Researcher: The target is a dihydrofolate reductase from a tailed phage, the enzyme that reduces dihydrofolate to tetrahydrofolate. Its sequence, possibly one domain of the protein, is: MRLVVAVSRNDVIGTELNGRHIIPWSLPSDMTRFARLTNGHTMICGRRTYESLPSSFDLGNRDIIVMTRQGRMKSSDPRIRYANSRTDVMEMIQGEEDRTAVIGGSEVYAQFVDDCDEVCITFVQVEVEYGTAYFPSKFLKSNGWTPMLTHIERHVDDEYDTVFQHYKRSS
The binder is a 70-residue miniprotein, and the starting design is: MEELKEEIKEKLKNFRGDELEIEFDPDGNVIAVNPPKDYDEDDIDLLLDFLDEDQMEKLLEYAEKKAEEE
What does the site look like?

Modeller: It centres on a target strand, M148 to E153, with V163 and Q165 on a strand nearby. That gives a greasy middle. Around it lie charged residues: R9, E127, R154 and D161. In the starting design, the binder's E23 contacts L149 and P26 contacts M148. From helix 2, D43 forms a salt bridge with R154, L46 covers Q125, I152 and V163, and L47 rests against T150 and I152. F50 reaches F123, V163 and Q165, and its backbone hydrogen-bonds to Q165. All these structures and effects are computed by a prediction model, and no experiment confirms them.

Researcher: Start with L47Q. L47 sits on helix 2 against the target's T150 and I152. Does the mutation raise, lower or preserve binding?

Modeller: It is predicted to lower it, so L47 stays. The model finds no reliable placement for the variant, so Q47's contacts can't be read. A likely reason is that glutamine puts a polar group where leucine offers a greasy surface to I152.

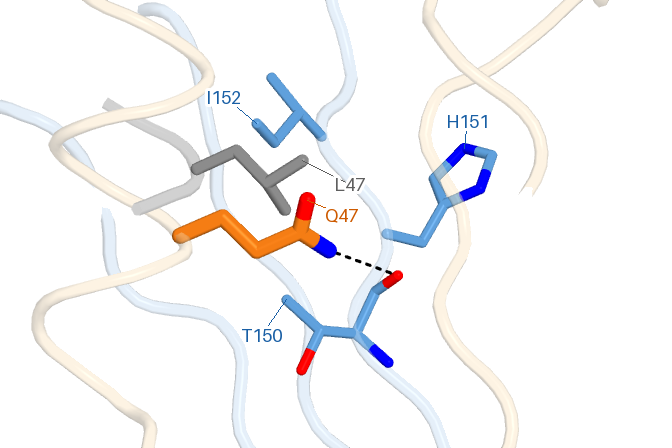
L47Q on helix 2, with the old side chain in gray, the new one in orange and the target's T150, H151 and I152 in blue. Here and below, any dashes link polar atoms that lie close in one sampled model; some don't hold up in repeat predictions, and the text doesn't count them.

Researcher: Next, D38P with L46N. D38 is a loop residue just grazing the target's R154; L46 covers Q125, I152 and V163. How well does this variant bind?

Modeller: Probably less well than before, and neither mutation is kept. Again there is no trustworthy pose. Asparagine is more polar than leucine and may suit I152 and V163 poorly, but D38P changes too, so the loss can't be pinned on either.

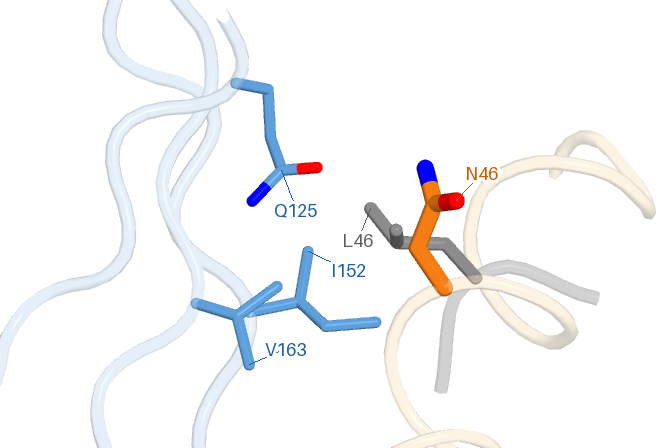
L46N laid onto the earlier design's pose, near the target's Q125, I152 and V163.

Researcher: What about L46F alone, at that same helix 2 position? Does it reduce how well the binder holds onto the target?

Modeller: Yes, the hold is predicted to be reduced, and L46 remains. The variant's placement is too uncertain to show new contacts. Phenylalanine is still greasy, so polarity isn't the issue here; its larger size may be.

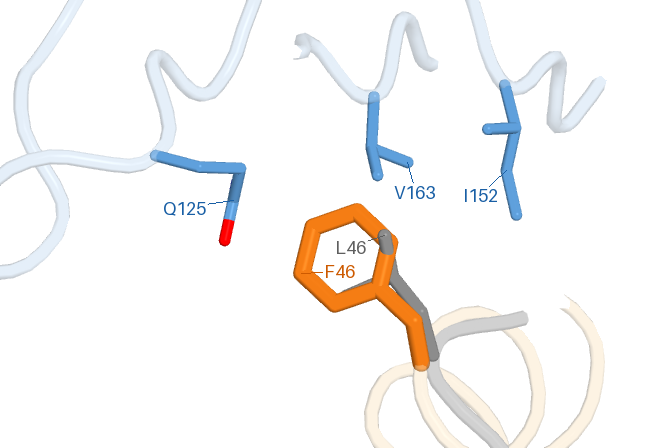
L46F beside the target's Q125, I152 and V163.

Researcher: Suppose F50E and L51F are introduced together. F50 touches F123, V163 and Q165, with its backbone bonded to Q165, while L51, in the loop after helix 2, only brushes T150. What happens to binding?

Modeller: It would probably weaken, so the incumbent is unchanged. No dependable pose emerges. Glutamate brings a negative charge to a spot lined by F123 and V163, which is a plausible cause, though L51F may contribute.

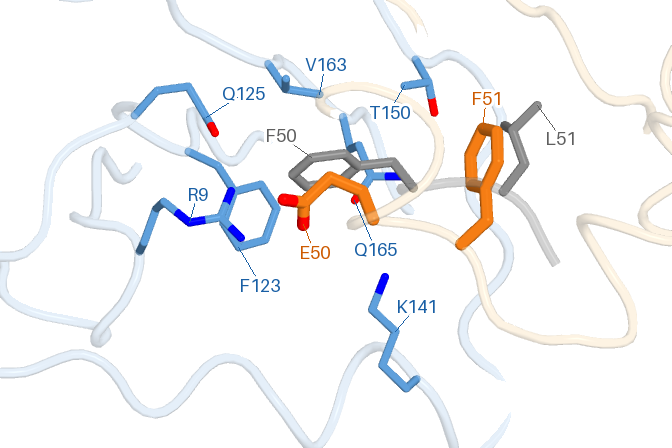
F50E and L51F, with nearby target residues including F123, T150, V163 and Q165.

Researcher: Now two loop mutations, G28R and P35K. Neither G28 nor P35 has a steady contact with the target. Is binding raised, lowered or preserved?

Modeller: It is predicted to be preserved, more or less, and the incumbent stands. R28 makes only light contact with T146 and P147, K35 touches nothing, and L47 loses its contact with T150. The small gain and small loss may cancel.

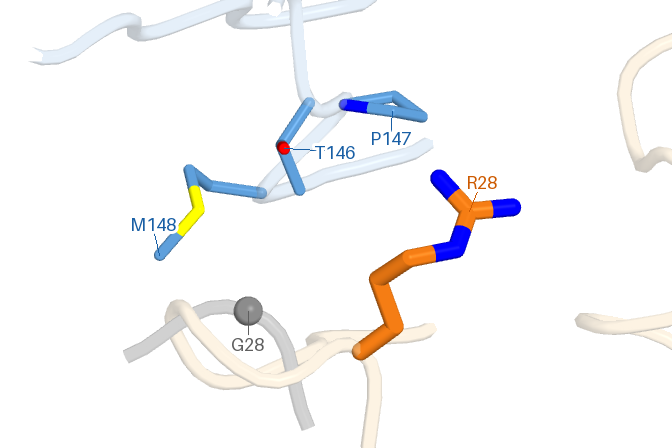
G28R near the target's T146, P147 and M148.

Researcher: Then N34T, P35A and F50M together. N34, on strand 2, and P35 don't touch the target; F50 has the contacts with F123, V163 and Q165. How well does this one bind?

Modeller: Probably less well than before, so all three are dropped. The pose is unreliable. Methionine is greasy but not aromatic, which may matter beside F123, yet with three changes at once that remains a guess.

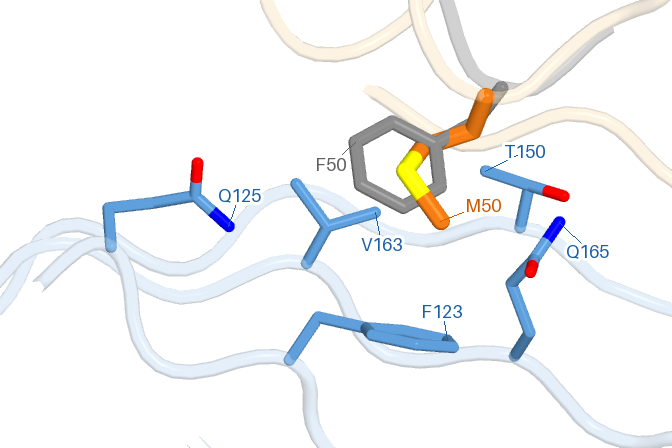
F50M, with the target's F123, Q125, T150, V163 and Q165.

Researcher: D52P comes with M56I. D52 is in the loop between helices 2 and 3, M56 is on helix 3, and neither has a steady target contact. Does the pair reduce the hold?

Modeller: No, the hold is predicted to become firmer, and both mutations join the incumbent. P52 now touches P147, as does Q55, and L51 settles against T150. I56 itself touches nothing. Swapping a charged side chain for a nonpolar one beside P147 may help, but the pair isn't separated.

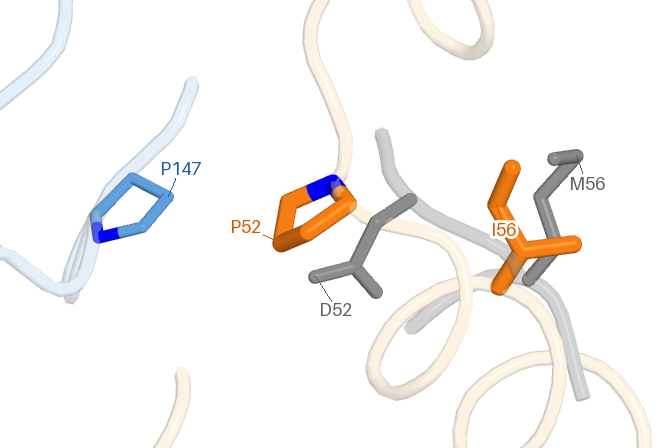
D52P and M56I, with the target's P147.

Researcher: Suppose L20F, E23S and P52D go into that incumbent, the last restoring the original aspartate. L20, on strand 1, contacts I152 and pairs with it backbone to backbone; E23 contacts L149; P52 contacts P147. What happens?

Modeller: Binding would probably weaken, and by a large margin, so none is kept. With no credible pose, the contacts can't assign blame. A bulkier ring at 20, a shorter side chain at 23 and a returned charge at 52 are all candidates.

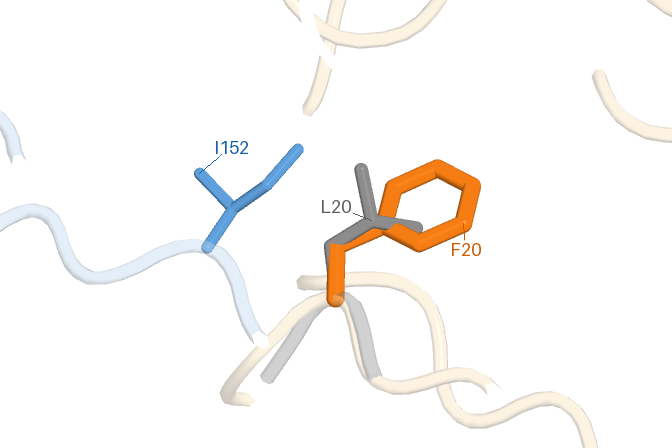
L20F beside the target's I152.

Researcher: Staying on strand 1, take E21S with I22V. E21 touches L149 and H151 and hydrogen-bonds to H151; I22 pairs with T150 through the backbone. Is binding raised, lowered or preserved?

Modeller: It is predicted to be raised, and both mutations are carried forward. S21 keeps its contact with H151 but loses the one with L149 and the hydrogen bond. V22 keeps the backbone pairing with T150. On paper that is fewer contacts, so they don't explain the gain.

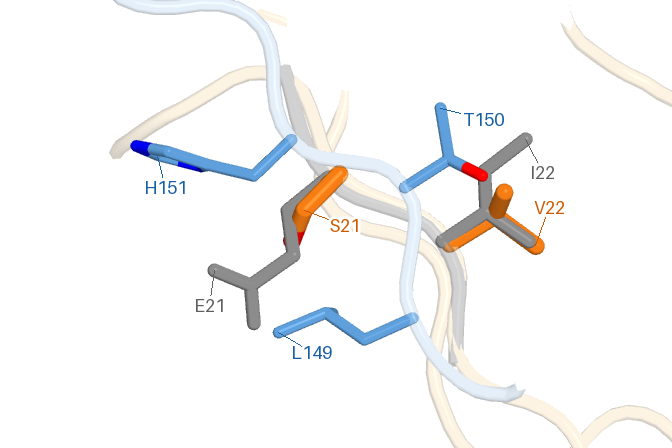
E21S and I22V, alongside the target's L149, T150 and H151.

Researcher: D43N and P52I are next. D43 holds a salt bridge with R154, and P52 contacts P147. How well does the variant bind?

Modeller: Probably about as well as before, so the incumbent stays as it is. N43 has no charge to form the salt bridge, but it still touches R154 and adds I152. I52 loses P147, while E19 gains a hydrogen bond to H151. These exchanges may roughly balance.

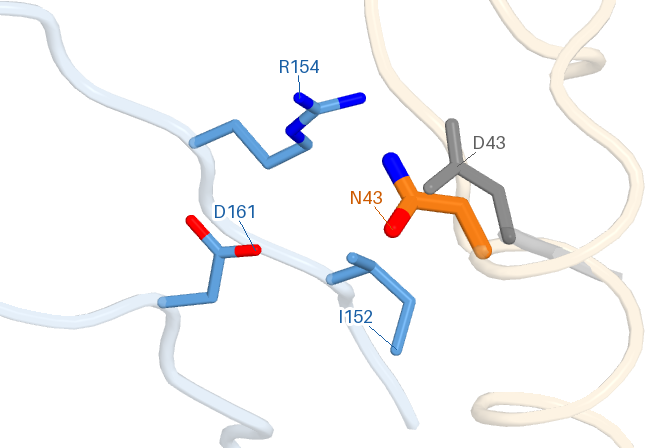
D43N, with the target's I152, R154 and D161.

Researcher: K37D is a single change in the loop before helix 2, where K37 touches nothing on the target. Does it reduce the hold?

Modeller: Yes, the hold is predicted to be reduced, and K37 stays. D37 touches nothing either, so the contacts offer no explanation. The mutation does reverse a charge, but how that would matter here is unclear.

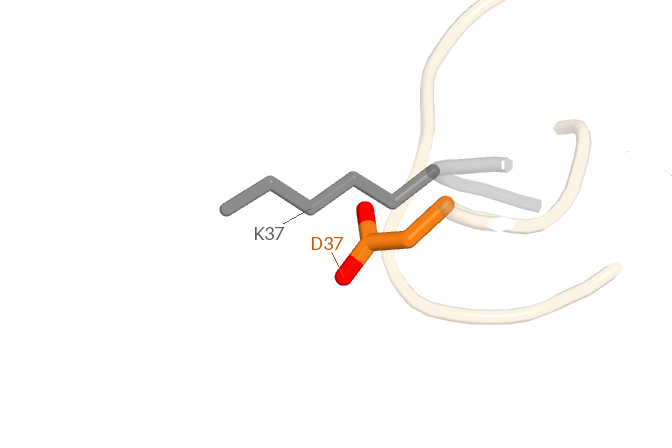
K37D, with no target residue close enough to be drawn.

Researcher: Suppose D42N and F50I are introduced on helix 2. D42 lightly touches R154, and F50 has its contacts with F123, V163 and Q165. What happens to binding?

Modeller: It would probably weaken a great deal, so both are rejected. The placement is unreliable once more. Isoleucine is greasy but lacks the aromatic ring, which may be the cost, though D42N isn't ruled out.

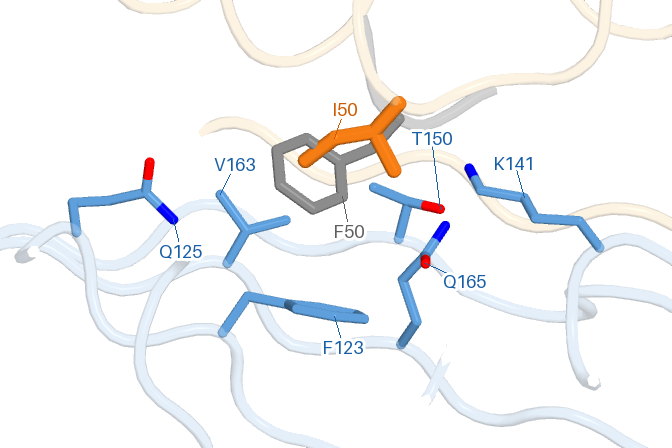
F50I, with nearby target residues including F123, V163 and Q165.

Researcher: L47Q returns, this time with E19T. E19, at the start of strand 1, contacts H151; L47 contacts T150 and I152. Is binding raised, lowered or preserved?

Modeller: It is predicted to be lowered, and heavily; the incumbent keeps E19 and L47. No reliable pose is available. L47Q alone already looks harmful in the starting design, so the polar glutamine is a reasonable suspect, but the share due to E19T is unknown.

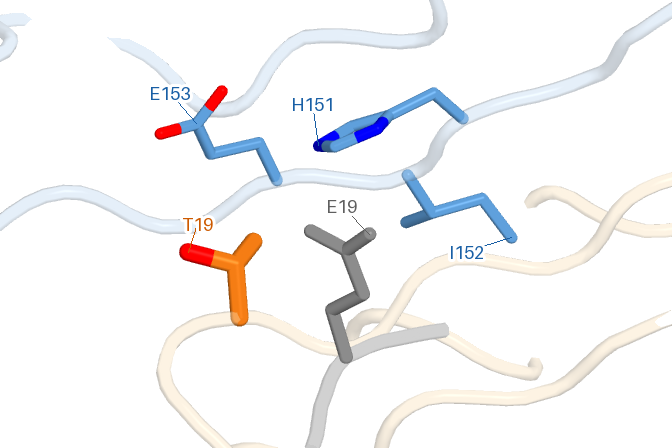
E19T near the target's H151, I152 and E153.

Researcher: Now L20I, D42H and E64K. L20 contacts I152, pairs with its backbone and also bonds to H151 through its own backbone. D42 grazes R154, and E64, on helix 3, touches nothing. How well does this variant bind?

Modeller: Probably better than before, so all three enter the incumbent. I20 repeats every contact of L20, H42 loses the light touch on R154, and K64 stays clear of the target. The contacts don't explain the gain, and no single mutation can claim it.

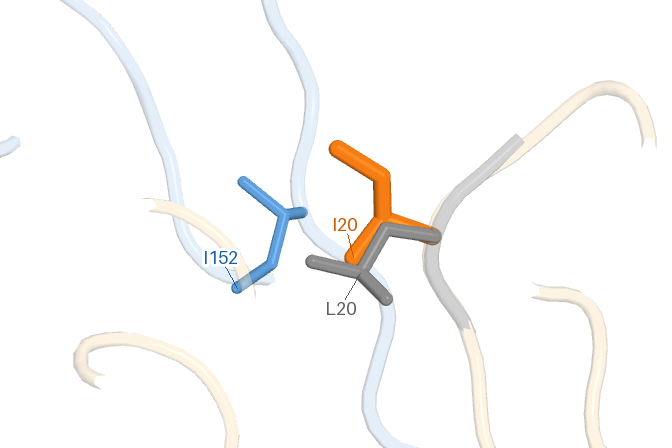
L20I beside the target's I152.

Researcher: Back to position 46 with L46A alone. In the incumbent, L46 contacts I152 and V163. Does trimming it reduce the hold?

Modeller: No, the hold is predicted to become firmer, and L46A is carried forward. A46 only grazes I152, but the binder resettles on the target. L12 now meets Q125, and F15 meets I152 and R154. In exchange, E19 leaves H151, D43 gives up its salt bridge with R154, and F50 moves off F123. The smaller side chain may make room for this arrangement.

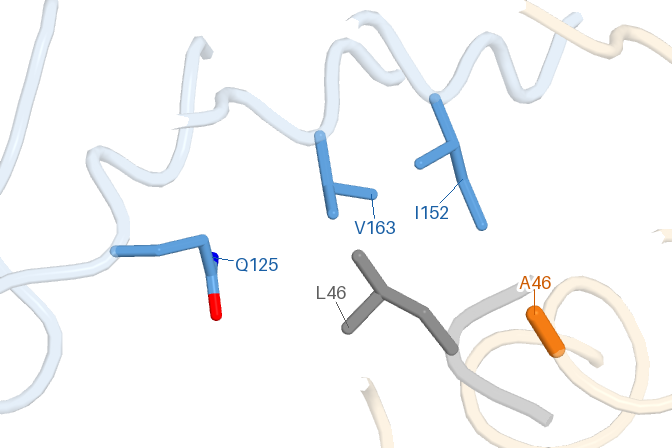
L46A, with the target's Q125, I152 and V163.

Researcher: Suppose K5R and I20L go into that incumbent. K5, on helix 1, contacts the oppositely charged E127; I20 contacts I152 and pairs with its backbone. What happens?

Modeller: Binding would probably weaken sharply, so K5 and I20 stay. L20 keeps both links to I152, but R5 has no steady contact, and the binder slips back towards its former seating. L12 loses Q125 and F15 loses I152 and R154, while E19, D43 and F50 recover their earlier contacts. Losing the newer arrangement may be the cost; which mutation triggers it is unclear.

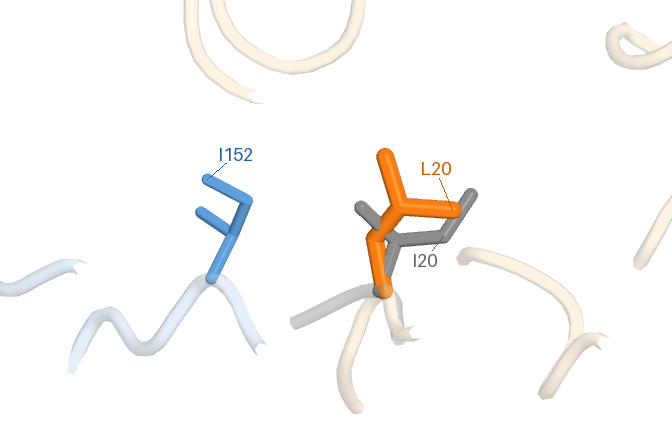
I20L beside the target's I152.

Researcher: And I20L with A32K? I20 has the same links to I152, and A32, on strand 2, touches nothing. Is binding raised, lowered or preserved?

Modeller: It is predicted to be lowered, again by a large margin, and neither mutation is kept. L20 holds its contacts with I152 and K32 makes none, yet the L12 and F15 contacts vanish as before. I20L is common to both reversals, which casts suspicion on it, but neither variant tests it alone.

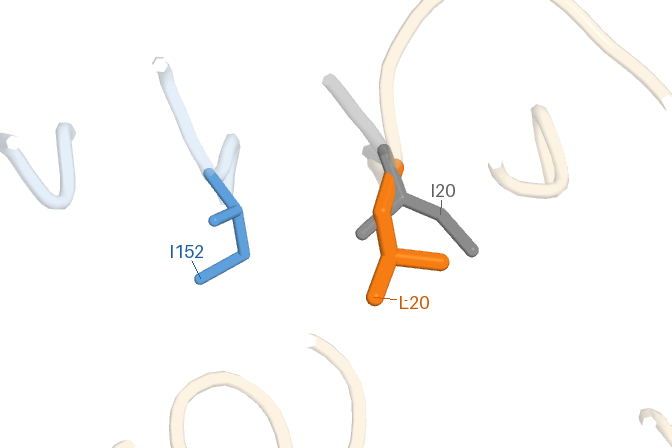
I20L, introduced alongside A32K, beside the target's I152.

Researcher: Where does that leave the best design?

Modeller: It is the incumbent that gains L46A. It also carries D52P, M56I, E21S, I22V, L20I, D42H and E64K, and is predicted to bind far better than the start. Its sequence is: MEELKEEIKEKLKNFRGDEISVEFDPDGNVIAVNPPKDYDEHDIDALLDFLPEDQIEKLLEYAKKKAEEE

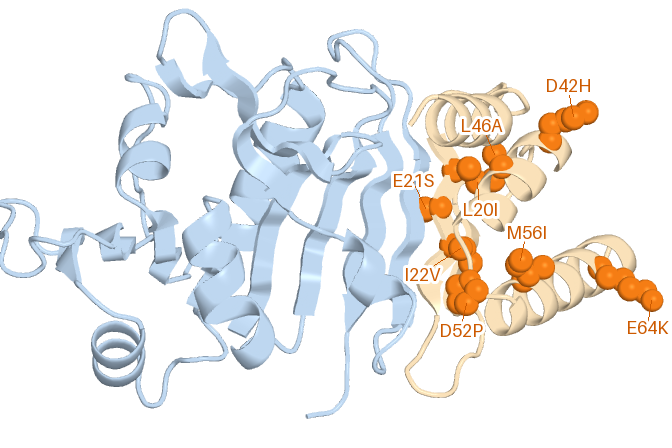
The whole final complex, with the target in pale blue, the binder in pale orange and the changed side chains as orange spheres.

Researcher: So what does this target want from a binder?

Modeller: The predictions favor a strand laid along M148 to I152, with binder residues 20, 22 and 24 pairing through their backbones. Isoleucine at 20 and valine at 22 fit that role, though both arrive with other mutations.

On helix 2, position 47 wants a greasy side chain against T150 and I152; glutamine loses both times. Position 50 favors phenylalanine, since glutamate, methionine and isoleucine all do worse, though always in company. Position 46 wants something small and nonpolar: alanine gains where phenylalanine fails, and asparagine fails alongside D38P.

That small residue accompanies a seating in which F15 covers I152 and R154, L12 meets Q125, and K5 sits by E127. Keeping a lysine at 5 looks prudent, though K5R is never tried alone.

Near P147, proline at 52 and Q55 make useful-looking contacts, but P52 isn't clearly essential, as P52I with D43N roughly breaks even. Nor is the D43 salt bridge with R154, which the best design lacks.

What to avoid is polarity or charge against the greasy centre, bulk at 46, and aspartate at 37, even though no contact explains that last one.